Client: The target is an ABM domain-containing protein from Pseudomonadota. The site is a surface made of helices, a loop and a strand, and the binder is a nanobody.

Target sequence: MLLLLAQLQAKTAARGEVKTILERLVASTQDEAGNIFYAVHQQQDQPDNFMVYELYRDQAACDVHLQSEPVTAALQGMEALLENPPVITFCDTLAHTSMKA

Starting binder: EVQLVESGGGLVQPGGSLRLSCAASGFTFSNLYMSWVRQAPGKGLEWIGRIKSSGGTNYNPSLKSLVTISRDNSKNTLYLQMNSLRAEDTATYYCAKSLFYIENSPDNPEFFAYWGQGTTVTVSS

Structure prediction before any mutation:
Amino acid sequence: MLLLLAQLQAKTAARGEVKTILERLVASTQDEAGNIFYAVHQQQDQPDNFMVYELYRDQAACDVHLQSEPVTAALQGMEALLENPPVITFCDTLAHTSMKA
Amino acid sequence: EVQLVESGGGLVQPGGSLRLSCAASGFTFSNLYMSWVRQAPGKGLEWIGRIKSSGGTNYNPSLKSLVTISRDNSKNTLYLQMNSLRAEDTATYYCAKSLFYIENSPDNPEFFAYWGQGTTVTVSS
């Protein structure tokens, strides 16, 4: 199980558009068999900052996501909306809880 | 539209030096990072390194002593300085643009969204 942690800093004027693009990625990622969980977060004290928490079965599943048309189109569309390119960190998942209500 | 155009390739003798250029257009150059990649004849792609707009660099450890990457943001141009060239440095050299930055690993060329056409360097004795 692989974590992809993504950090994005929107330009302030583009914050709403970045949020919308990331929310649409949740919908398109829902259909990916190799994705276990996908959540978009906005930092409470710095709302231009977004974090995406992504769990994949393995690196191959993660690579499929990163190369997919919805993701590449979203990243290209956000190039002018972000202060910098998204920063991605890969981690091995060591343990997790079961999903709770 | 994003365009990347390499130049400065050619024939050079072993021990020589060469500086390659990559002219970039069609995006905000100042907030992106850029990579150099090479492909020797009959070989796979080899990532050389990358540079952020701030000037911070990361290199392939096997090539770090041989290369220096720099950029001139006022000209939207990326440079690759190569020194002490050897026959095994014969390759087509590309500049490439990634859509994201992987913090804790080298770039994977399979994730690059934009590529130049390449410039060929031949090192021959």

Consultant: Every structure and outcome here is computed, not measured. Numbering runs sequentially along each chain, without an antibody scheme. The target's helical part includes Asp63, Leu66, Gln67, Leu75, Gln76 and Glu79; its loop runs from Glu83 to Pro86, and its strand from Val87 to Phe90. Each design changes the template, meaning the best binder so far.

Client: Tell me whether changing phenylalanine 100 to tryptophan, in CDR3, gains or loses affinity.

Consultant: It loses predicted affinity. Phe100 rests against the target's Leu66, Leu75, Pro86 and Ile88. Tryptophan gives up Leu75, and binder Glu103 loses its backbone hydrogen bond to Ile88. The larger ring probably fits this hydrophobic patch less well, so phenylalanine stays.

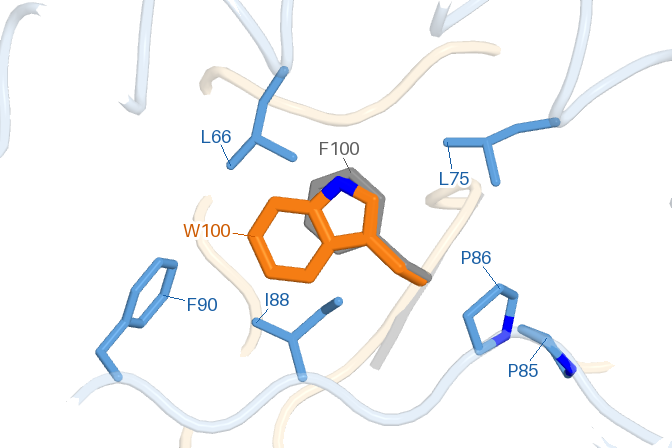
Phenylalanine 100 (gray) to tryptophan (orange), with target Leu66, Leu75, Pro86 and Ile88 in blue. These views use one predicted model apiece and draw its polar contacts as dashes; the text follows the consensus of the predictions, so the two can differ.

Client: Would phenylalanine 111 to tyrosine, also in CDR3, make a stronger or a weaker candidate?

Consultant: Stronger, the predictions suggest. Phe111 lies against target Asp63, Leu66 and Gln67. Tyrosine keeps the first two contacts and adds hydrogen bonds to target Gln59 and Asp63, so its hydroxyl seems to suit these polar neighbours. This design becomes the template.

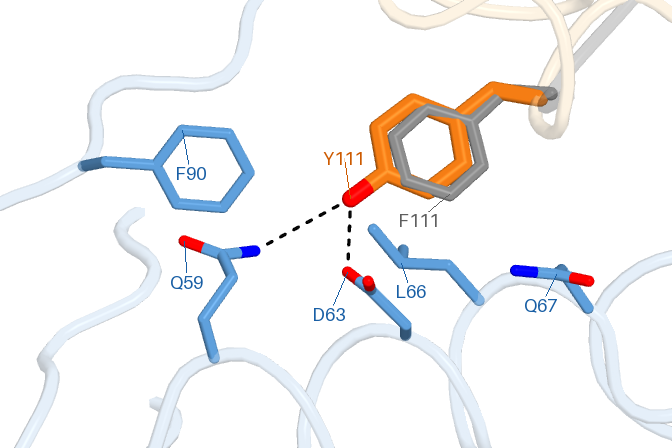
Phenylalanine 111 to tyrosine, with target Gln59, Asp63, Leu66 and Gln67.

Client: Does tyrosine 114 to phenylalanine, at the end of CDR3, bring about stronger binding?

Consultant: No, predicted binding weakens. Tyr114 touches target Glu79 and hydrogen-bonds to it, whereas phenylalanine meets target Gln76 instead. The hydroxyl is probably what holds the ring by the carboxylate.

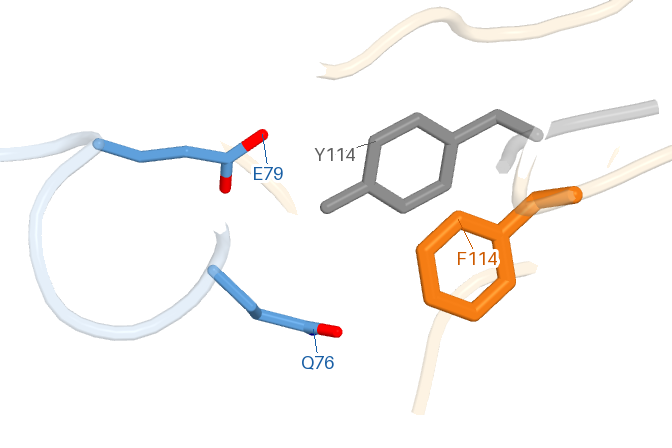
Tyrosine 114 to phenylalanine, with target Gln76 and Glu79.

Client: What is the net effect of changing leucine 99 to phenylalanine in CDR3?

Consultant: A net loss in modelled binding. Both side chains reach target Leu75, Gln76 and Glu79, but binder Glu103 and Asn104 lose contact with target Thr89. Extra bulk against the helix may shift the rest of CDR3 along the strand.

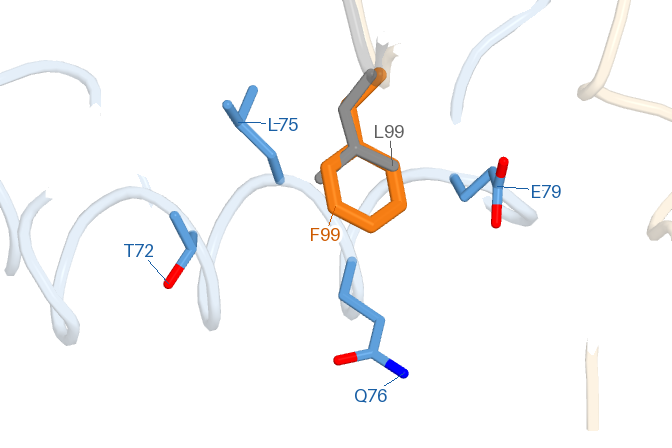
Leucine 99 to phenylalanine, with target Leu75, Gln76 and Glu79.

Client: True or false: leucine 99 to proline, together with tyrosine 114 to arginine, would outperform the template.

Consultant: False, it is predicted to underperform. Proline only grazes the target where leucine sits firmly on the helix, and arginine trades target Glu79 for a hydrogen bond to Gln76. Binder Asn104 also loses its bond to the backbone of target Phe90. Either change could be responsible.

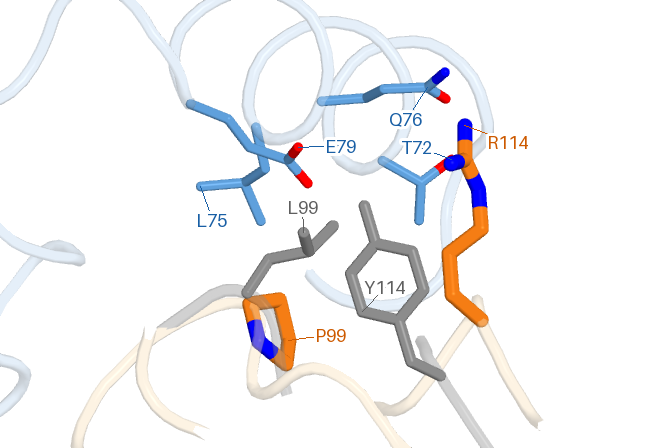
Leucine 99 to proline and tyrosine 114 to arginine, with target Leu75, Gln76 and Glu79.

Client: Would asparagine 31 to serine in CDR1, with tyrosine 111 to phenylalanine, hurt the binder's grip?

Consultant: Yes, it is expected to weaken binding greatly. Asn31 brushes target Glu83, Asn84 and Pro85, while the shorter serine makes no lasting contact. Phe111 gives up the hydrogen bonds to target Gln59 and Asp63. Phenylalanine alone already ranks below tyrosine in this setting, but serine's share is not isolated.

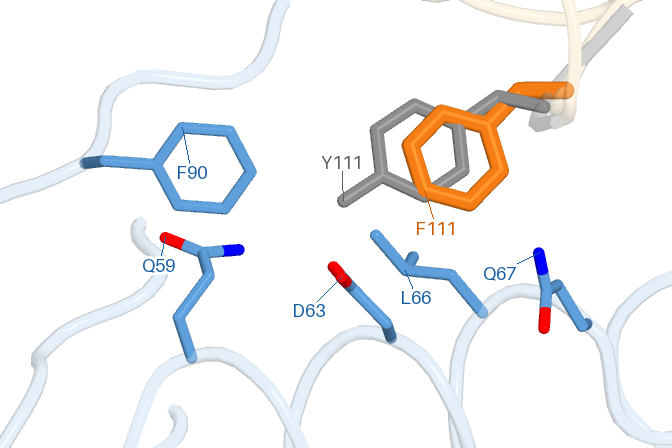
Tyrosine 111 to phenylalanine, with target Gln59, Asp63, Leu66 and Gln67.

Client: Does tyrosine 101 to aspartate, in CDR3, gain or lose affinity?

Consultant: It gains predicted affinity. Both residues form backbone hydrogen bonds with target Pro86 and Ile88, and aspartate also touches Pro85. Binder Asn31 gains a hydrogen bond to target Asn84, although binder Lys97 loses its salt bridge with target Glu79. A small polar side chain may let the binder settle closer to the target's loop. The template now carries Asp101 and Tyr111.

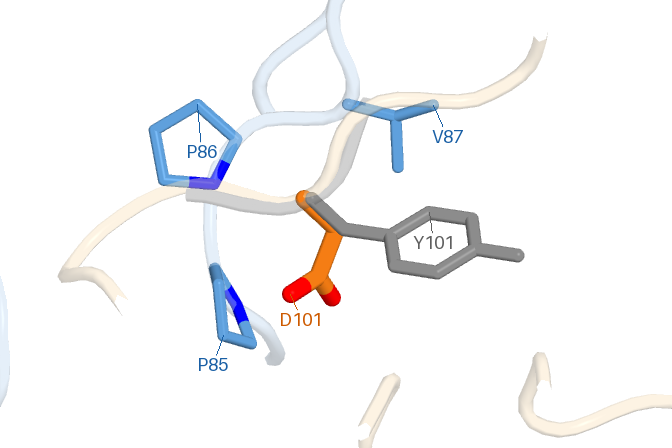
Tyrosine 101 to aspartate, with target Pro85, Pro86 and Val87.

Client: Would aspartate 101 to isoleucine be a stronger or a weaker candidate?

Consultant: Weaker, by prediction. Isoleucine keeps the backbone bonds and the contact with target Pro85, and binder Lys97 regains its salt bridge. However, binder Asn31 loses its bond to target Asn84, and binder Tyr114 no longer rests against target Glu79. Side-chain character seems to matter even where the backbone does the bonding.

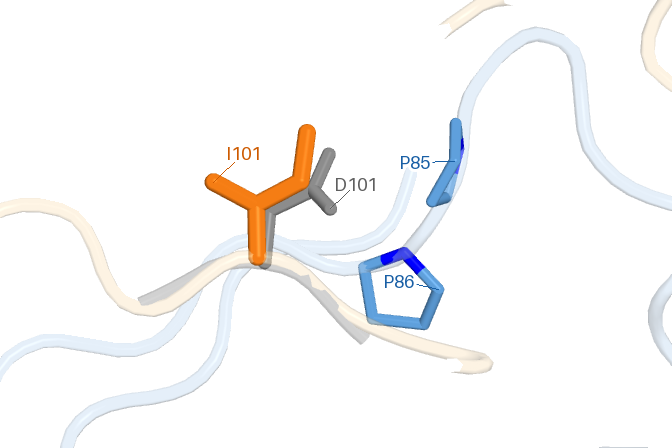
Aspartate 101 to isoleucine, with target Pro85 and Pro86.

Client: Does tyrosine 33 to arginine, in CDR1, give stronger binding than the template's?

Consultant: No, computed binding weakens sharply. Tyr33 only skims target Val87, and arginine finds no stable contact. Binder Asn104 meanwhile loses its hold on target Thr89 and Phe90. Tyrosine's direct contact is too slight to explain this, so its ring may help support CDR3.

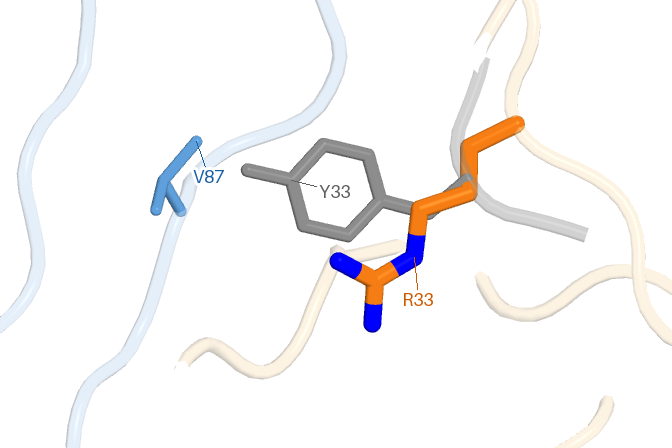
Tyrosine 33 to arginine, with target Val87.

Client: What is the net effect of serine 105 to arginine in CDR3?

Consultant: Essentially none on predicted binding. Both residues touch target Phe90, and arginine adds a hydrogen bond to target Gln59. The cost of ordering a long, flexible side chain may cancel that benefit. The template keeps serine.

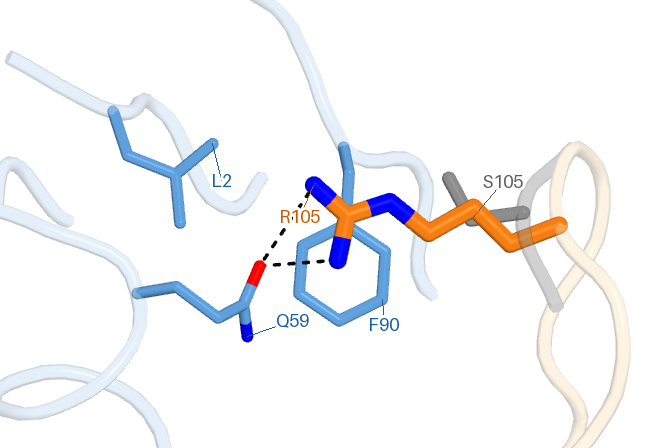
Serine 105 to arginine, with target Gln59 and Phe90.

Client: True or false: phenylalanine 100 to tryptophan, now alongside Asp101 and Tyr111, would outperform the template.

Consultant: False, it is expected to bind less well. Here tryptophan keeps target Leu66, Leu75 and Ile88 but gives up Pro86. On both templates it misses one of phenylalanine's partners, which suggests that shape counts for more than added hydrophobic area.

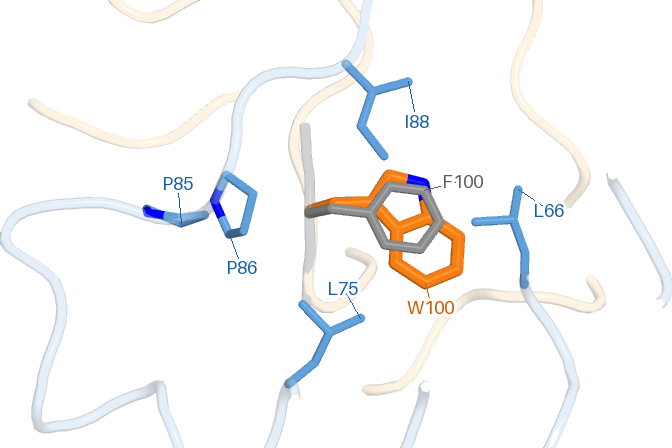
Phenylalanine 100 to tryptophan, with target Leu66, Leu75, Pro86 and Ile88.

Client: Would phenylalanine 100 to arginine hurt the grip?

Consultant: Yes, predicted binding falls steeply. The design cannot be placed reliably on the target, so its contacts are unknown. A likely reason is that a charged group is costly to bury among the target leucines, proline and isoleucine that surround Phe100.

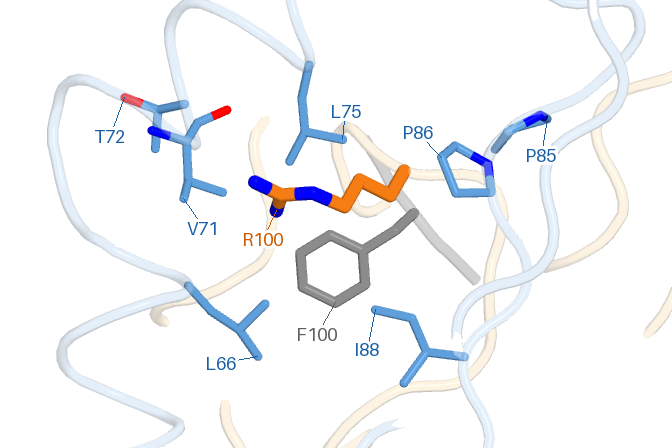
Phenylalanine 100 to arginine, overlaid on the template's pose, with target Leu66, Leu75, Pro86 and Ile88.

Client: Tell me whether phenylalanine 100 to leucine, with isoleucine 102 to glutamate, gains or loses affinity.

Consultant: It loses a great deal of predicted affinity, and no trustworthy binding arrangement emerges. In the template, Phe100 covers the hydrophobic patch and Ile102 leans on target Phe90. Leucine may underfill the patch, and glutamate would put a charge against a nonpolar ring, but their effects cannot be separated.

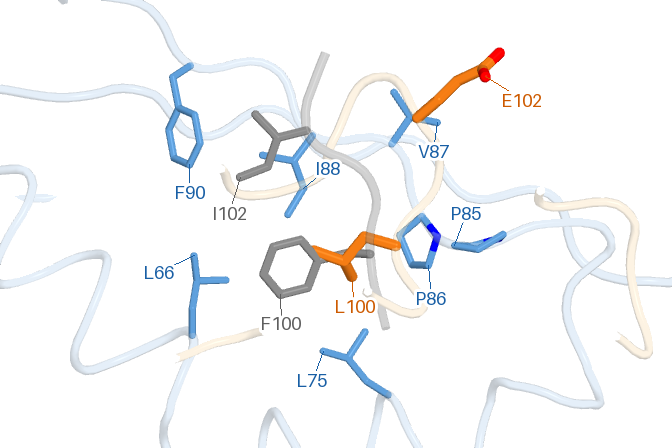
Phenylalanine 100 to leucine and isoleucine 102 to glutamate, overlaid on the template's pose, with target Leu66, Leu75, Ile88 and Phe90.

Client: Would tyrosine 111 to histidine make a stronger or a weaker candidate?

Consultant: Neither; it seems about equivalent in the predictions. Histidine lacks tyrosine's hydrogen bond to target Asp63 but still lies against Asp63, Leu66 and Gln67. On this template, a flat ring may supply most of what is needed. Tyrosine stays.

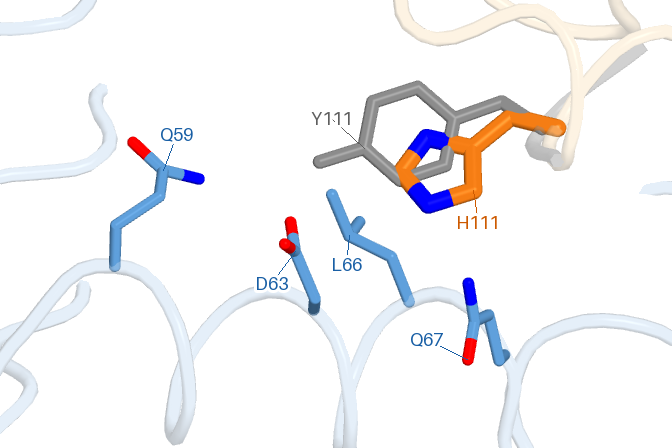
Tyrosine 111 to histidine, with target Asp63, Leu66 and Gln67.

Client: Does lysine 97 to glycine, at the base of CDR3, bring about stronger binding?

Consultant: No, modelled binding is far weaker. In this template Lys97 merely grazes target Pro85, and glycine has no consistent contact. Yet binder Asn31, Asp101 and Tyr111 lose their respective contacts with target Asn84, Pro85 and Gln67, and binder Glu110 comes near the like-charged target Asp63. Glycine may loosen the shape of CDR3.

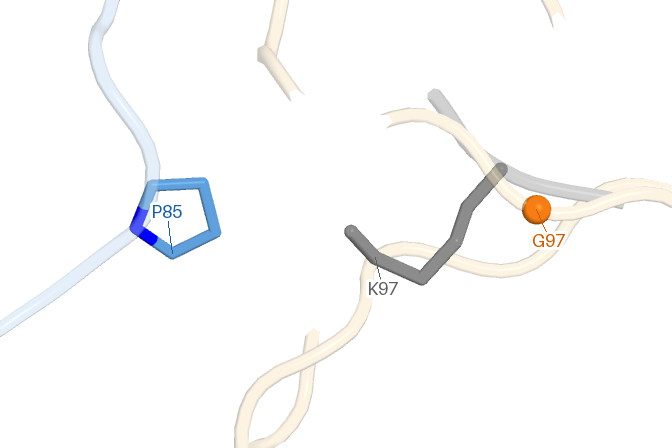
Lysine 97 to glycine, with target Pro85.

Client: What is the net effect of leucine 32 to asparagine in CDR1, with tyrosine 111 to phenylalanine?

Consultant: A net gain in predicted binding. Leu32 has no stable target contact in the template, whereas asparagine rests on target Pro85. Binder Asn31 moves its hydrogen bond from target Asn84 to the backbone of Glu83. Phe111 keeps the ring contacts but loses the bond to target Asp63. A better CDR1 fit may outweigh that loss, though neither change is tested alone here. Both enter the template.

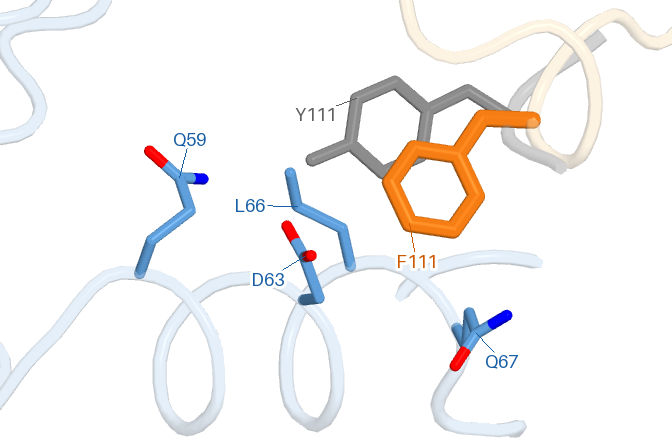
Tyrosine 111 to phenylalanine, with target Asp63, Leu66 and Gln67.

Client: True or false: aspartate 101 to valine would outperform this template.

Consultant: False, it is predicted to fall far short. The backbone bonds survive and binder Lys97 regains its salt bridge, but binder residues 101 and 32 both leave target Pro85, and Asn31 loses its bond to target Glu83. Like isoleucine, valine is branched and nonpolar, and it appears to disturb how CDR1 meets the target's loop.

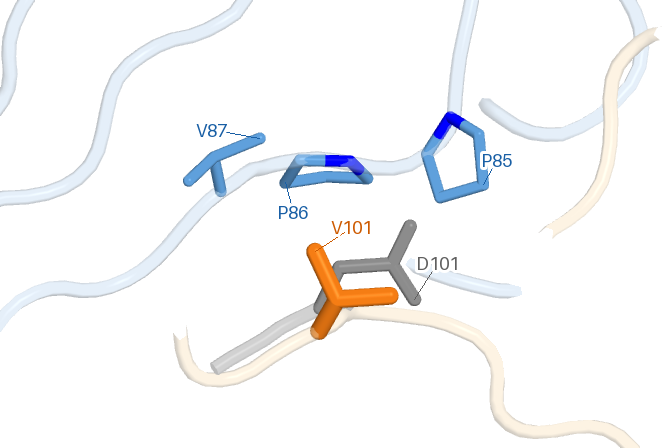
Aspartate 101 to valine, with target Pro85, Pro86 and Val87.

Client: Would asparagine 32 to isoleucine hurt the binder's grip?

Consultant: Yes, it is expected to weaken binding. Both residues touch target Pro85 and nothing shifts elsewhere, so the contacts do not explain the result.

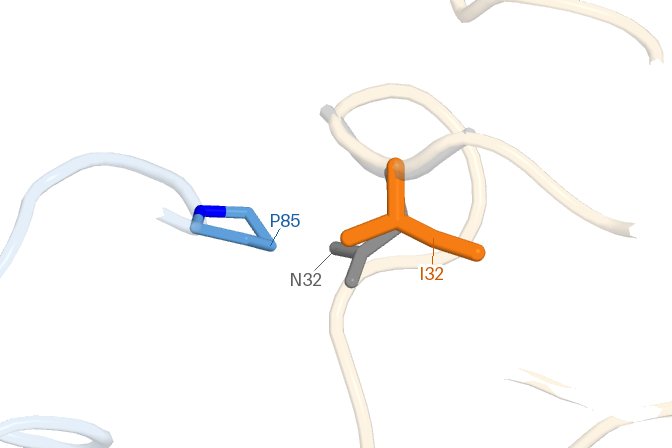
Asparagine 32 to isoleucine, with target Pro85.

Client: Tell me whether tyrosine 33 to leucine gains or loses affinity.

Consultant: It loses predicted affinity by a wide margin. Tyrosine's faint contact with target Val87 disappears, and binder Asp101 leaves target Pro85, although the binder's Lys97 salt bridge returns. Neither arginine nor leucine replaces this ring well, which fits a role in supporting the binder's own shape.

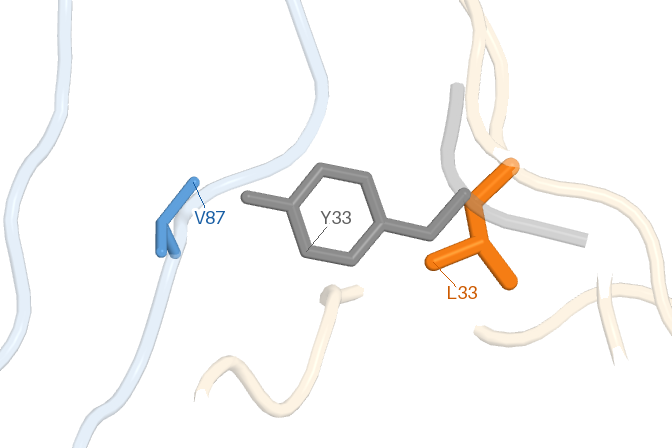
Tyrosine 33 to leucine, with target Val87.

Client: Which design is best overall?

Consultant: The one that differs from the start by leucine 32 to asparagine and tyrosine 101 to aspartate, with position 111 back at phenylalanine. Its predicted binding is far better than the starting binder's, and its interface is modelled with confidence.

Final binder: EVQLVESGGGLVQPGGSLRLSCAASGFTFSNNYMSWVRQAPGKGLEWIGRIKSSGGTNYNPSLKSLVTISRDNSKNTLYLQMNSLRAEDTATYYCAKSLFDIENSPDNPEFFAYWGQGTTVTVSS

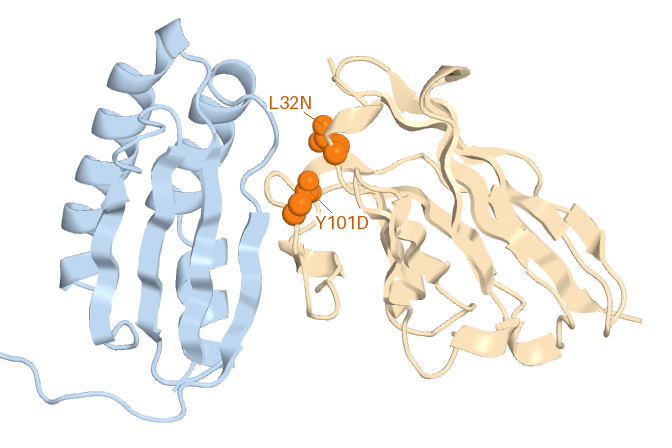
The final complex, with the target in pale blue, the binder in pale orange and the side chains that differ from the start as orange spheres.

Client: What does this target want from a binder?

Consultant: The predictions favor a hydrophobic centre of closely matched size: binder Phe100 among target Leu66, Leu75, Pro86 and Ile88, flanked by binder Leu99 on the helix and Ile102 on target Phe90. Beside it, the backbones of binder residues 101 and 103 pair with target Pro86 and Ile88, and binder Asn104 bonds to the backbone of Phe90.

Facing the target's loop, they favor small polar residues, namely the binder's Asn31, Asn32 and Asp101. On the helical side, they favor binder Tyr114 with its hydroxyl for target Glu79, and a ring at binder position 111, where a hydroxyl helps in one setting but is not essential. The binder's Tyr33 and Lys97 are worth keeping despite their slight contact.

They disfavor extra bulk at binder positions 99 and 100, arginine at 100, and branched nonpolar side chains at 32 and 101. An added hydrogen bond or salt bridge does not by itself improve predicted binding, so each should be weighed against the fit of the whole interface.